# A nanobody against a bacterial septum formation-related domain protein

The starting design is a 125-residue nanobody that holds its target, a bacterial septum formation-related domain-containing protein, through its CDR2 and CDR3 loops. Every structure and binding outcome here comes from computer prediction, not measurement.

Target: MRDSFAMSRRWWSPMLVMLALVTACSGSADEDADAPGDEPTTTTTAPPETLPEGARQLAVDDLDTGDCFNLTTPDAGNAEMVFSIPCEAPHDNEVFEQTVYQGEDAAQGEPYPGDVEVKDYAEGVCIEAFEDFVGVPWTKSDFDAQAFYPSQEDWDVAGNRDITCFLNSFYGEKLTGTMQGAGE

Starting design: QVQLVESGGGSVQAGGSLRLSCAASGKTDSIGAMGWFRQAPGKEREGVAALKVASGITYYADSVKGRFTVSLDNAKNTVYLQMNSLKPEDTALYYCAAAKYGLVSYFFGNAVDYWGQGTQVTVSA

Co-folded model of the target and the binder:
């Protein structure tokens, strides 16, 4: 007996926090009111992450091969954006291949082939491209491969056929630089 | 076309040990990774440990490193989870999982192709 839960998160916080100060009694005290030391706020992305210089929000559909990125928090509506990050800065993911679903009946207007078919196709093409990019097959690599691929709604409504292959650490570690040719 | 069957769950006192087994049957030649997830009451399912079948490369969640060991017997198509130094917070329903490619990235289960039915582990204080 299982209940599956999708991740859900509310990310609407209309907060503007302005300083507070409470005391200035002085005697000859040295206590100046300091503004609170607020850390940069990220909602449900990996905590303590300050985004590196050069990071910007980018649509998943606008990722290109060689782009490095971190996922944003999935929201209840649409988690269609990522944080694009210069590859020289620590990042989670690197795009190594982009292509389109070209399985049976992929033309515009054809019915969605099904989640299993689209997922299997996407992962298969990504695994084949992985070895060319990294320099070793996925089975022997310290990296994992994943894909963005269309849902039924993406397929039916937007006509989306795009497949974006990306890699990350199998150990959950940050990467720095490109993994092209890393041989590991 | 792959069936995963867990066994070895049960009740144990804190500090104790259990060994879970997950036997795979069917068209297992397509499996590239196997591992374990768990779900505690009222919490989201989380990844615990995984391995790549061909290389034996393993991953562990931080909460279990040094206490749990995942291993594979290829001849039996069986993955094991040896759980030592068990804590009450390890109480959960443990699921075996298998994937053609990646299991471990993000621990959200998106890459998992096959799930077992789960086996209960209960650790009392």

Numbering is sequential along each chain. In CDR2, Lys52 hydrogen-bonds to the backbone of target Trp138, Ser141 and Phe143, while Ile57 and Tyr59 rest on target Phe170 and Tyr171. In CDR3, Lys100 and Asp113 form salt bridges with target Asp120 and Lys119, respectively, and Tyr101 lies along the same helix.

Each mutant is built on and compared with the reference, the best design so far.

## CDR3 side chains

Q: Is Y106N a predicted gain, loss or neutral change for binding?

A: A large loss. In the reference, Tyr106 hydrogen-bonds to target Asn93. Asparagine is polar too, but may lack the reach. The mutant has no reliable pose to examine.

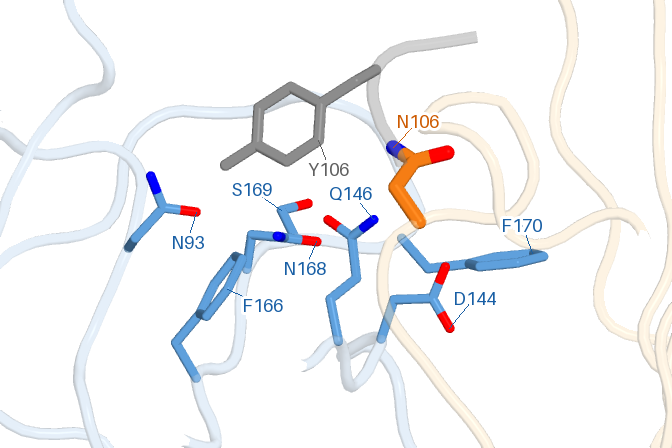
Y106N overlaid on the reference pose near Asn93 and Asn168, with the old side chain gray, the new orange and target residues blue. Here and below, any dashes link polar atoms that lie close in one sampled model; the text counts only contacts that most of the models share.

Q: Is the A111N mutant predicted to bind less well than the reference?

A: No, better, and it becomes the reference. Ala111 only grazes target Lys119, whereas Asn111 hydrogen-bonds to target Glu123. An amide plausibly suits this charged helix better than a methyl group. The binder also repositions, bringing Lys52 against target Thr139.

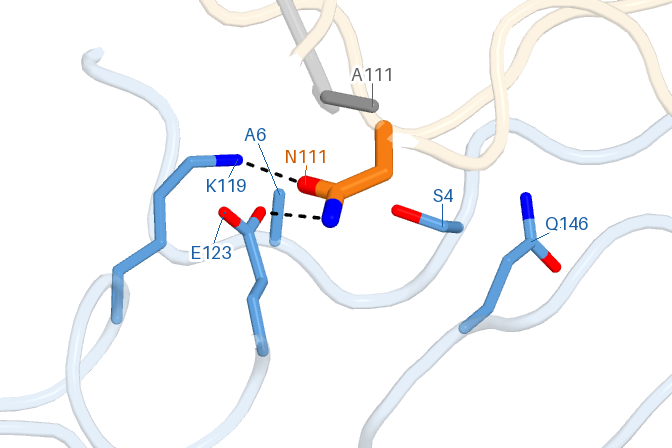
A111N beside target Lys119, Glu123 and Gln146.

Q: Is the nanobody expected to be a worse binder after L103K?

A: Yes, far worse. Leu103 only brushes target Asp144. Lysine might seem a natural partner for that acid, but no dependable pose emerges, so contacts cannot explain the loss.

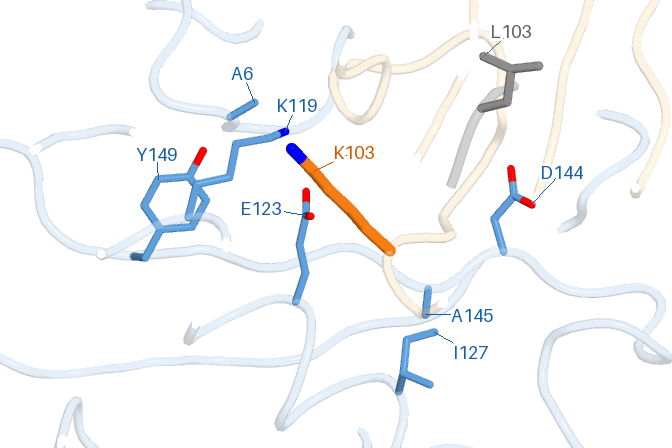
L103K overlaid on the reference pose near target Glu123 and Asp144.

## Across the three loops

Q: Plainly put, do S55R and F107V help or harm predicted binding?

A: They harm it. Ser55 in CDR2 hydrogen-bonds to the backbone of target Thr139; the longer arginine leans on target Lys140 instead. As the binder shifts, Lys52 and Ala54 also leave Thr139. Neither residue at 107 makes lasting contact, so the loosened CDR2 is the likelier cause, though unproven.

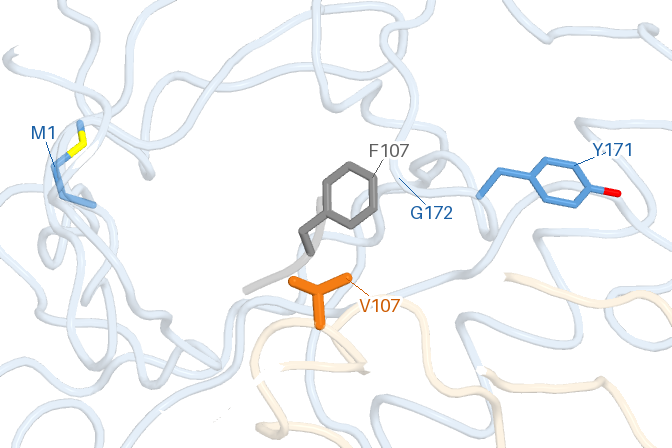
F107V near target Met1, Tyr171 and Gly172.

Q: After Y106R and G109R, does predicted binding go down?

A: Yes, it goes down. Tyr106, now resting on target Asp92, gives way to an arginine against target Gly172. Gly109 has no stable partner, while Arg109 forms a salt bridge with target Asp75. The altered pose adds a hydrogen bond from Asn111's backbone to target Lys119, but also puts the binder's Glu44 near Asp75. Repulsion there, or the missing ring, may outweigh the gains.

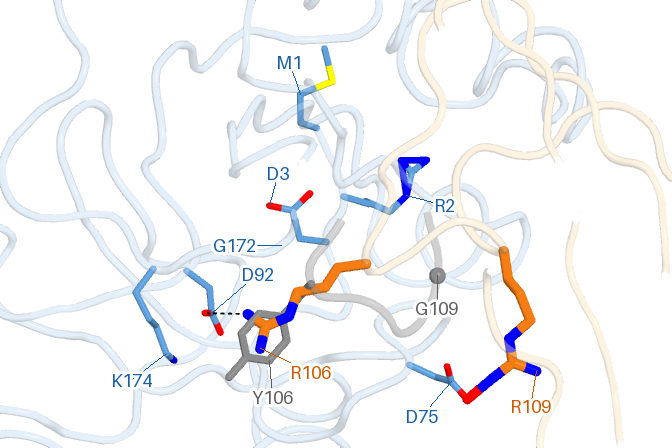
Y106R and G109R near target Asp75, Asp92 and Gly172.

Q: In which direction do G32M and N110I push predicted binding?

A: Downward. In CDR1, methionine presses on target Trp138, which Gly32 only skims. Ile110 gives up asparagine's faint contacts with target Asp3 and Gln146, and the shift takes Ala54 off target Thr139. The extra bulk may unseat the binder, but neither mutation can be singled out.

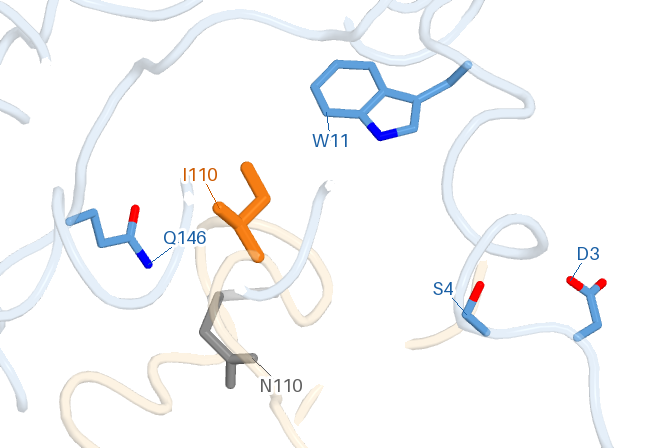
N110I near target Asp3, Trp11 and Gln146.

Q: Would you label S105T a gain, a loss or neutral for predicted binding?

A: Neutral, so the reference stays. Ser105 hydrogen-bonds to target Gln146, while threonine keeps the hydroxyl but finds no regular partner. The new pose sets Phe108 against target Pro74, which may compensate.

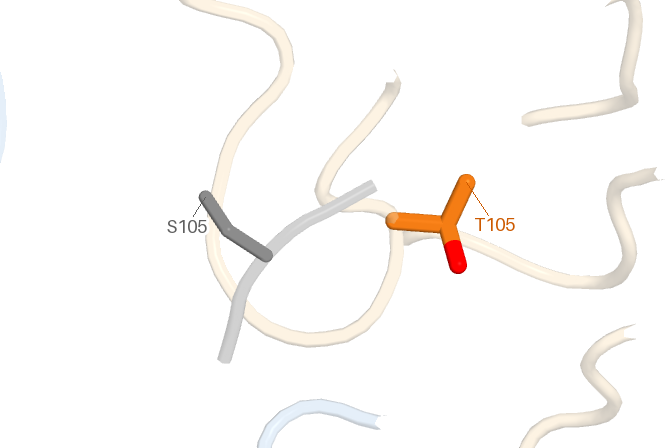
S105T with the old binder overlaid on the new pose, and no target residue near enough to draw.

Q: With G32K and G109R, is the binder predicted to hold the target less well?

A: Yes, much less well. Gly32 grazes target Trp138, Gly109 has no lasting contact, and the mutant yields no trustworthy pose. Long, charged side chains may crowd or stiffen these loops, but their separate effects are unknown.

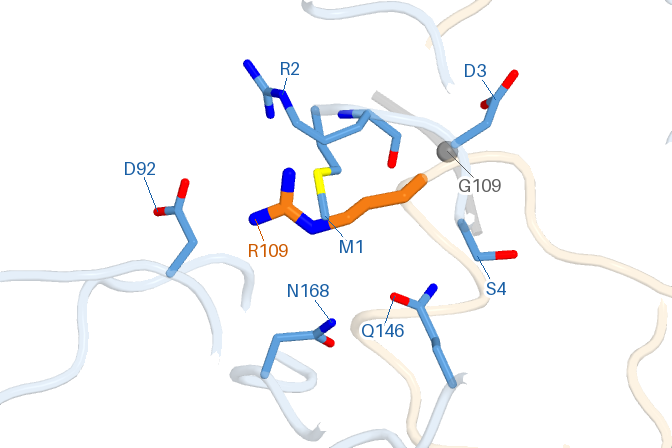
G109R overlaid on the reference pose near target Arg2, Asp3 and Asp92.

## The target's 138–146 stretch and neighboring helix

Q: Do I57K and V104G make a worse binder in the prediction?

A: No, a better one, and both enter the reference. Ile57 lies against target Lys140, Phe170 and Tyr171. Lysine keeps Lys140, leaves the rings, and reaches target Ser141 and Asp142, forming a salt bridge with the latter. Position 104 bonds to target Asp144 through its backbone, which glycine preserves.

The pose moves: Ser105 bonds to the backbone of target Gly172, Tyr106 meets target Asn168 and Phe108 meets target Pro74, while Lys52 leaves target Thr139. Charge pairing and a more flexible CDR3 could both contribute.

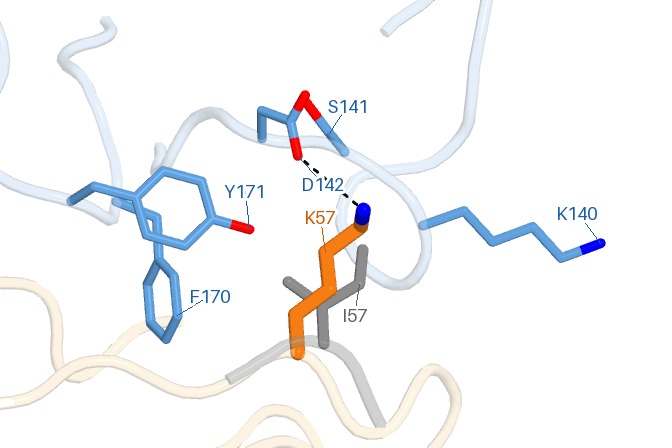
I57K among target Lys140, Ser141, Asp142, Phe170 and Tyr171.

Q: Are K100R and Y101V predicted to help or harm binding?

A: They help, and this mutant becomes the reference. Lys100's salt bridge with target Asp120 gives way to an arginine that bonds to Asp120's backbone and lies along target Glu123 and Ile127. Val101 keeps tyrosine's contacts with those two and adds target Trp138. Gly102's backbone now bonds to target Asp144, although the Ser105 and Phe108 contacts just gained are lost. Together, the pair may fit the helix more snugly.

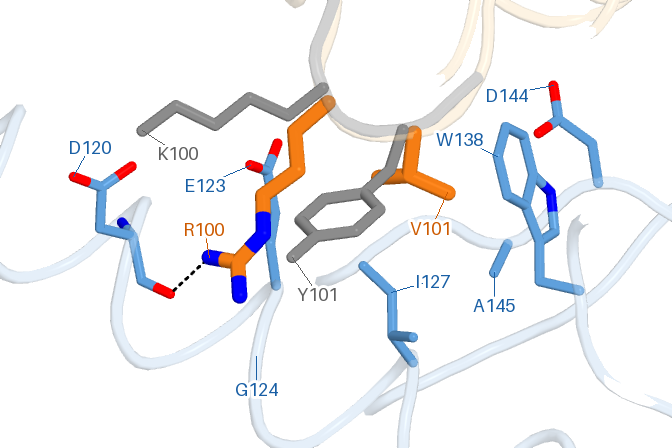
K100R and Y101V beside target Asp120, Glu123, Ile127 and Trp138.

## Around target Trp11 and Phe170

Q: Does modelled binding fall after F108D?

A: Yes, it falls. Phe108 now rests on target Trp11. Aspartate loses that contact and sits near target Asp75 in a shifted pose, probably trading favorable aromatic packing for repulsion.

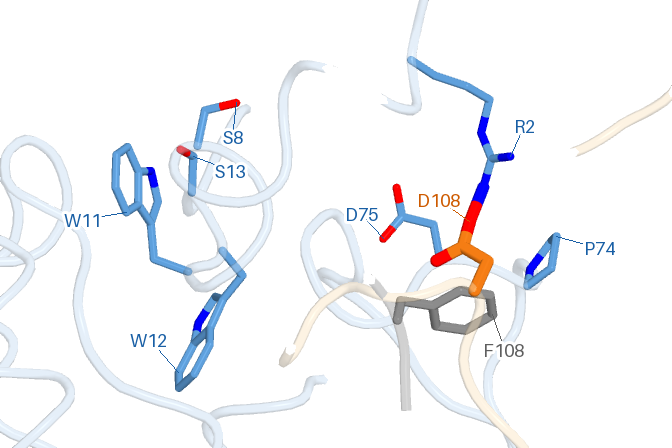
F108D near target Trp11, Pro74 and Asp75.

Q: Which way do Y59L and S105G move predicted binding?

A: Sharply downward. Leu59 keeps tyrosine's contact with target Phe170 and adds target Tyr171. Gly105 retains serine's backbone bond to Phe170 but loses its packing on Tyr171. The binder shifts, and Tyr106 loses its bond to the backbone of target Gly172. These modest changes do not fully explain so large a drop.

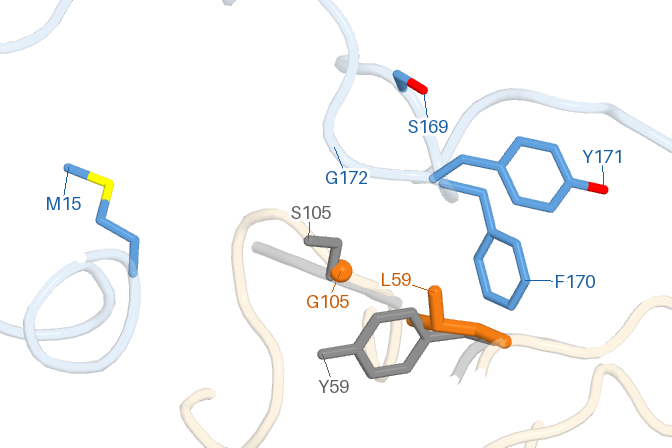
Y59L and S105G near target Phe170, Tyr171 and Gly172.

Q: Do A50I and F108L amount to a predicted gain, a loss or neither?

A: A large loss. In CDR2, Ile50 presses on target Phe170, which alanine hardly reaches, while Leu108 loses the ring's contact with target Trp11. In the altered pose, Ser105 leaves target Phe170 and Tyr171 to bond with target Gln146 and Asn168, and Arg100 leaves target Ile127. Crowding at 50, the missing ring, or both may be responsible.

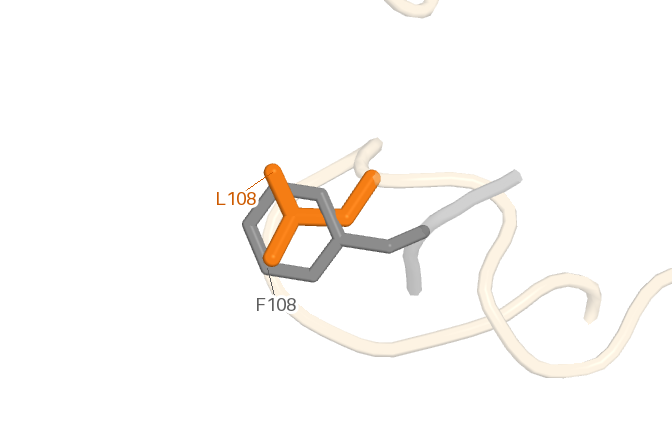
F108L with the old binder overlaid on the new pose, and no target residue near enough to draw.

Q: Is the A50V and Y106S mutant expected to bind less well than the reference?

A: Yes, less well. Val50 also turns alanine's light touch on target Phe170 into packing. Tyr106 nestles among target Asp92, Asn168 and Gly172, hydrogen-bonding to Asp92 and Gly172's backbone; serine bonds only to target Gln146. The shift gives Ser105 bonds to the backbone of Phe170 and Gly172 but takes Lys57 off target Lys140. The loss fits a need for tyrosine at 106, though valine may contribute.

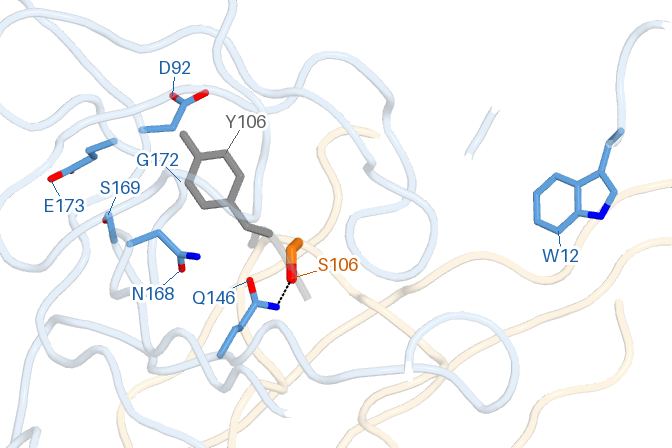
Y106S near target Asp92, Gln146, Asn168 and Gly172.

## Loop contacts around target Trp138

Q: Is the design a poorer predicted binder after K52R and T58S?

A: Yes, it is poorer. Arg52 keeps lysine's bonds to the target backbone and adds a salt bridge with target Asp144, but drops the reference's packing on target Thr139. Position 58 only skims target Phe170 and Tyr171 either way. Gly102 loses its bond to Asp144 and Lys57 leaves target Lys140, suggesting that arginine competes with existing contacts.

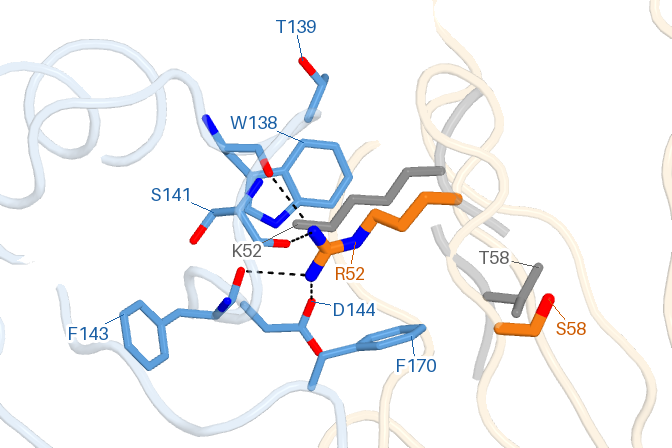
K52R and T58S near target Trp138, Asp144 and Phe170.

Q: Do K57P and V101F aid or hurt modelled binding?

A: They hurt it greatly. Pro57 touches target Ser141, Asp142, Phe170 and Tyr171, but lacks lysine's salt bridge and Lys140 contact. Phe101 extends valine's contacts to target Cys126, Ala145 and Gln146. As the pose changes, Asn110 bonds to Gln146, but Arg100 leaves target Glu123 and Ile127, and Ser55 releases target Thr139. The ring may crowd out Arg100, and proline may distort CDR2.

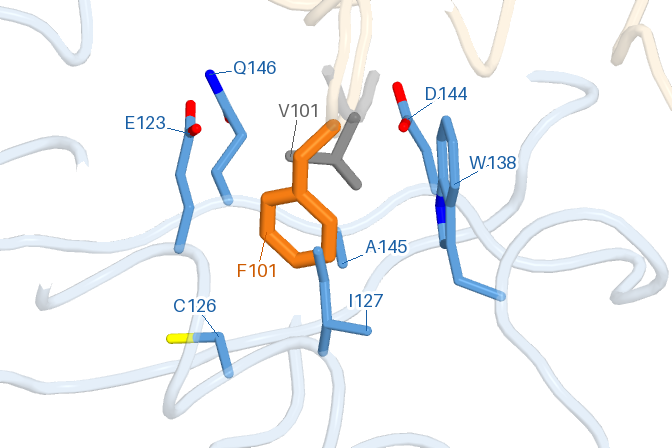
V101F among target Glu123, Ile127, Trp138 and Gln146.

Q: Does predicted binding drop after G32M and S105I?

A: Yes, steeply. Methionine again turns glycine's faint contact with target Trp138 into packing, while Ile105 loses serine's hold on target Phe170 and Tyr171. The binder moves: Arg100 trades its helix packing for a salt bridge with target Asp120, Phe107 meets target Leu71, and Gly102 releases target Asp144. Bulk at either mutated site could be the cause.

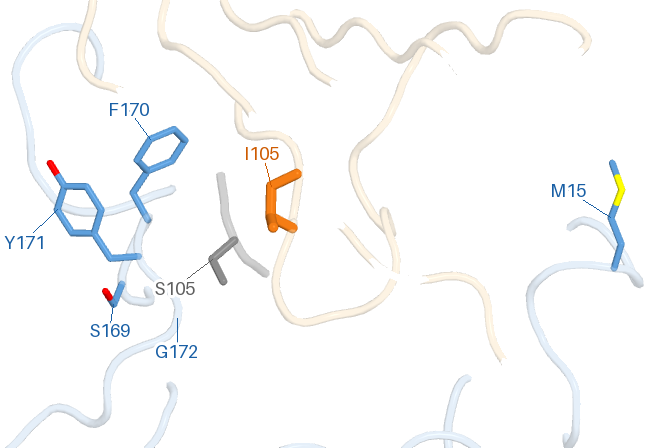
S105I near target Ser169, Phe170 and Tyr171.

## What the target wants

The best design carries I57K, K100R, Y101V, V104G and A111N. It is predicted to bind far better than the start, with a confidently modelled interface.

Final design: QVQLVESGGGSVQAGGSLRLSCAASGKTDSIGAMGWFRQAPGKEREGVAALKVASGKTYYADSVKGRFTVSLDNAKNTVYLQMNSLKPEDTALYYCAAARVGLGSYFFGNNVDYWGQGTQVTVSA

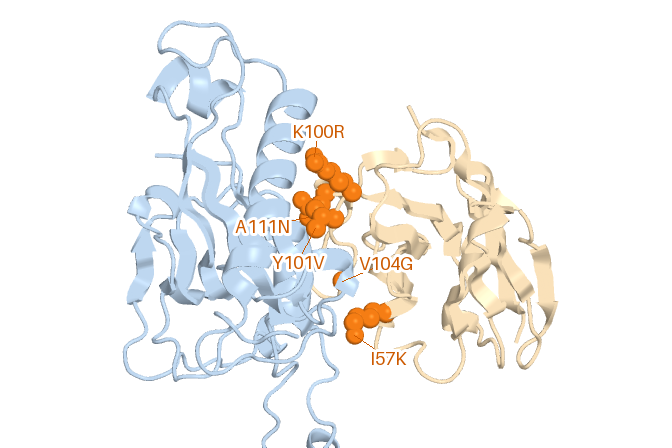
The final complex, with the target pale blue, the binder pale orange and side chains that differ from the start as orange spheres.

In CDR2, the predictions favor Lys52 and a small, polar Ser55 bonding to the target backbone around 138–143, a positive Lys57 facing target Asp142, and Tyr59 on target Phe170.

In CDR3, they favor a long Arg100 and compact Val101 against the target helix, with polar Asn111 and acidic Asp113 at target Lys119. Gly102 and Gly104 offer their backbones to target Asp144, and a small Ser105 sits at target Phe170. Aromatic rings suit 106, by target Asp92, and 108, on target Trp11.

The predictions disfavor asparagine at 106, lysine at 103 and negative charge at 108. Larger residues at 32, 50 and 109 also look risky, though each appears only in paired mutations. New salt bridges or extra packing do not guarantee a predicted gain, especially when established contacts give way.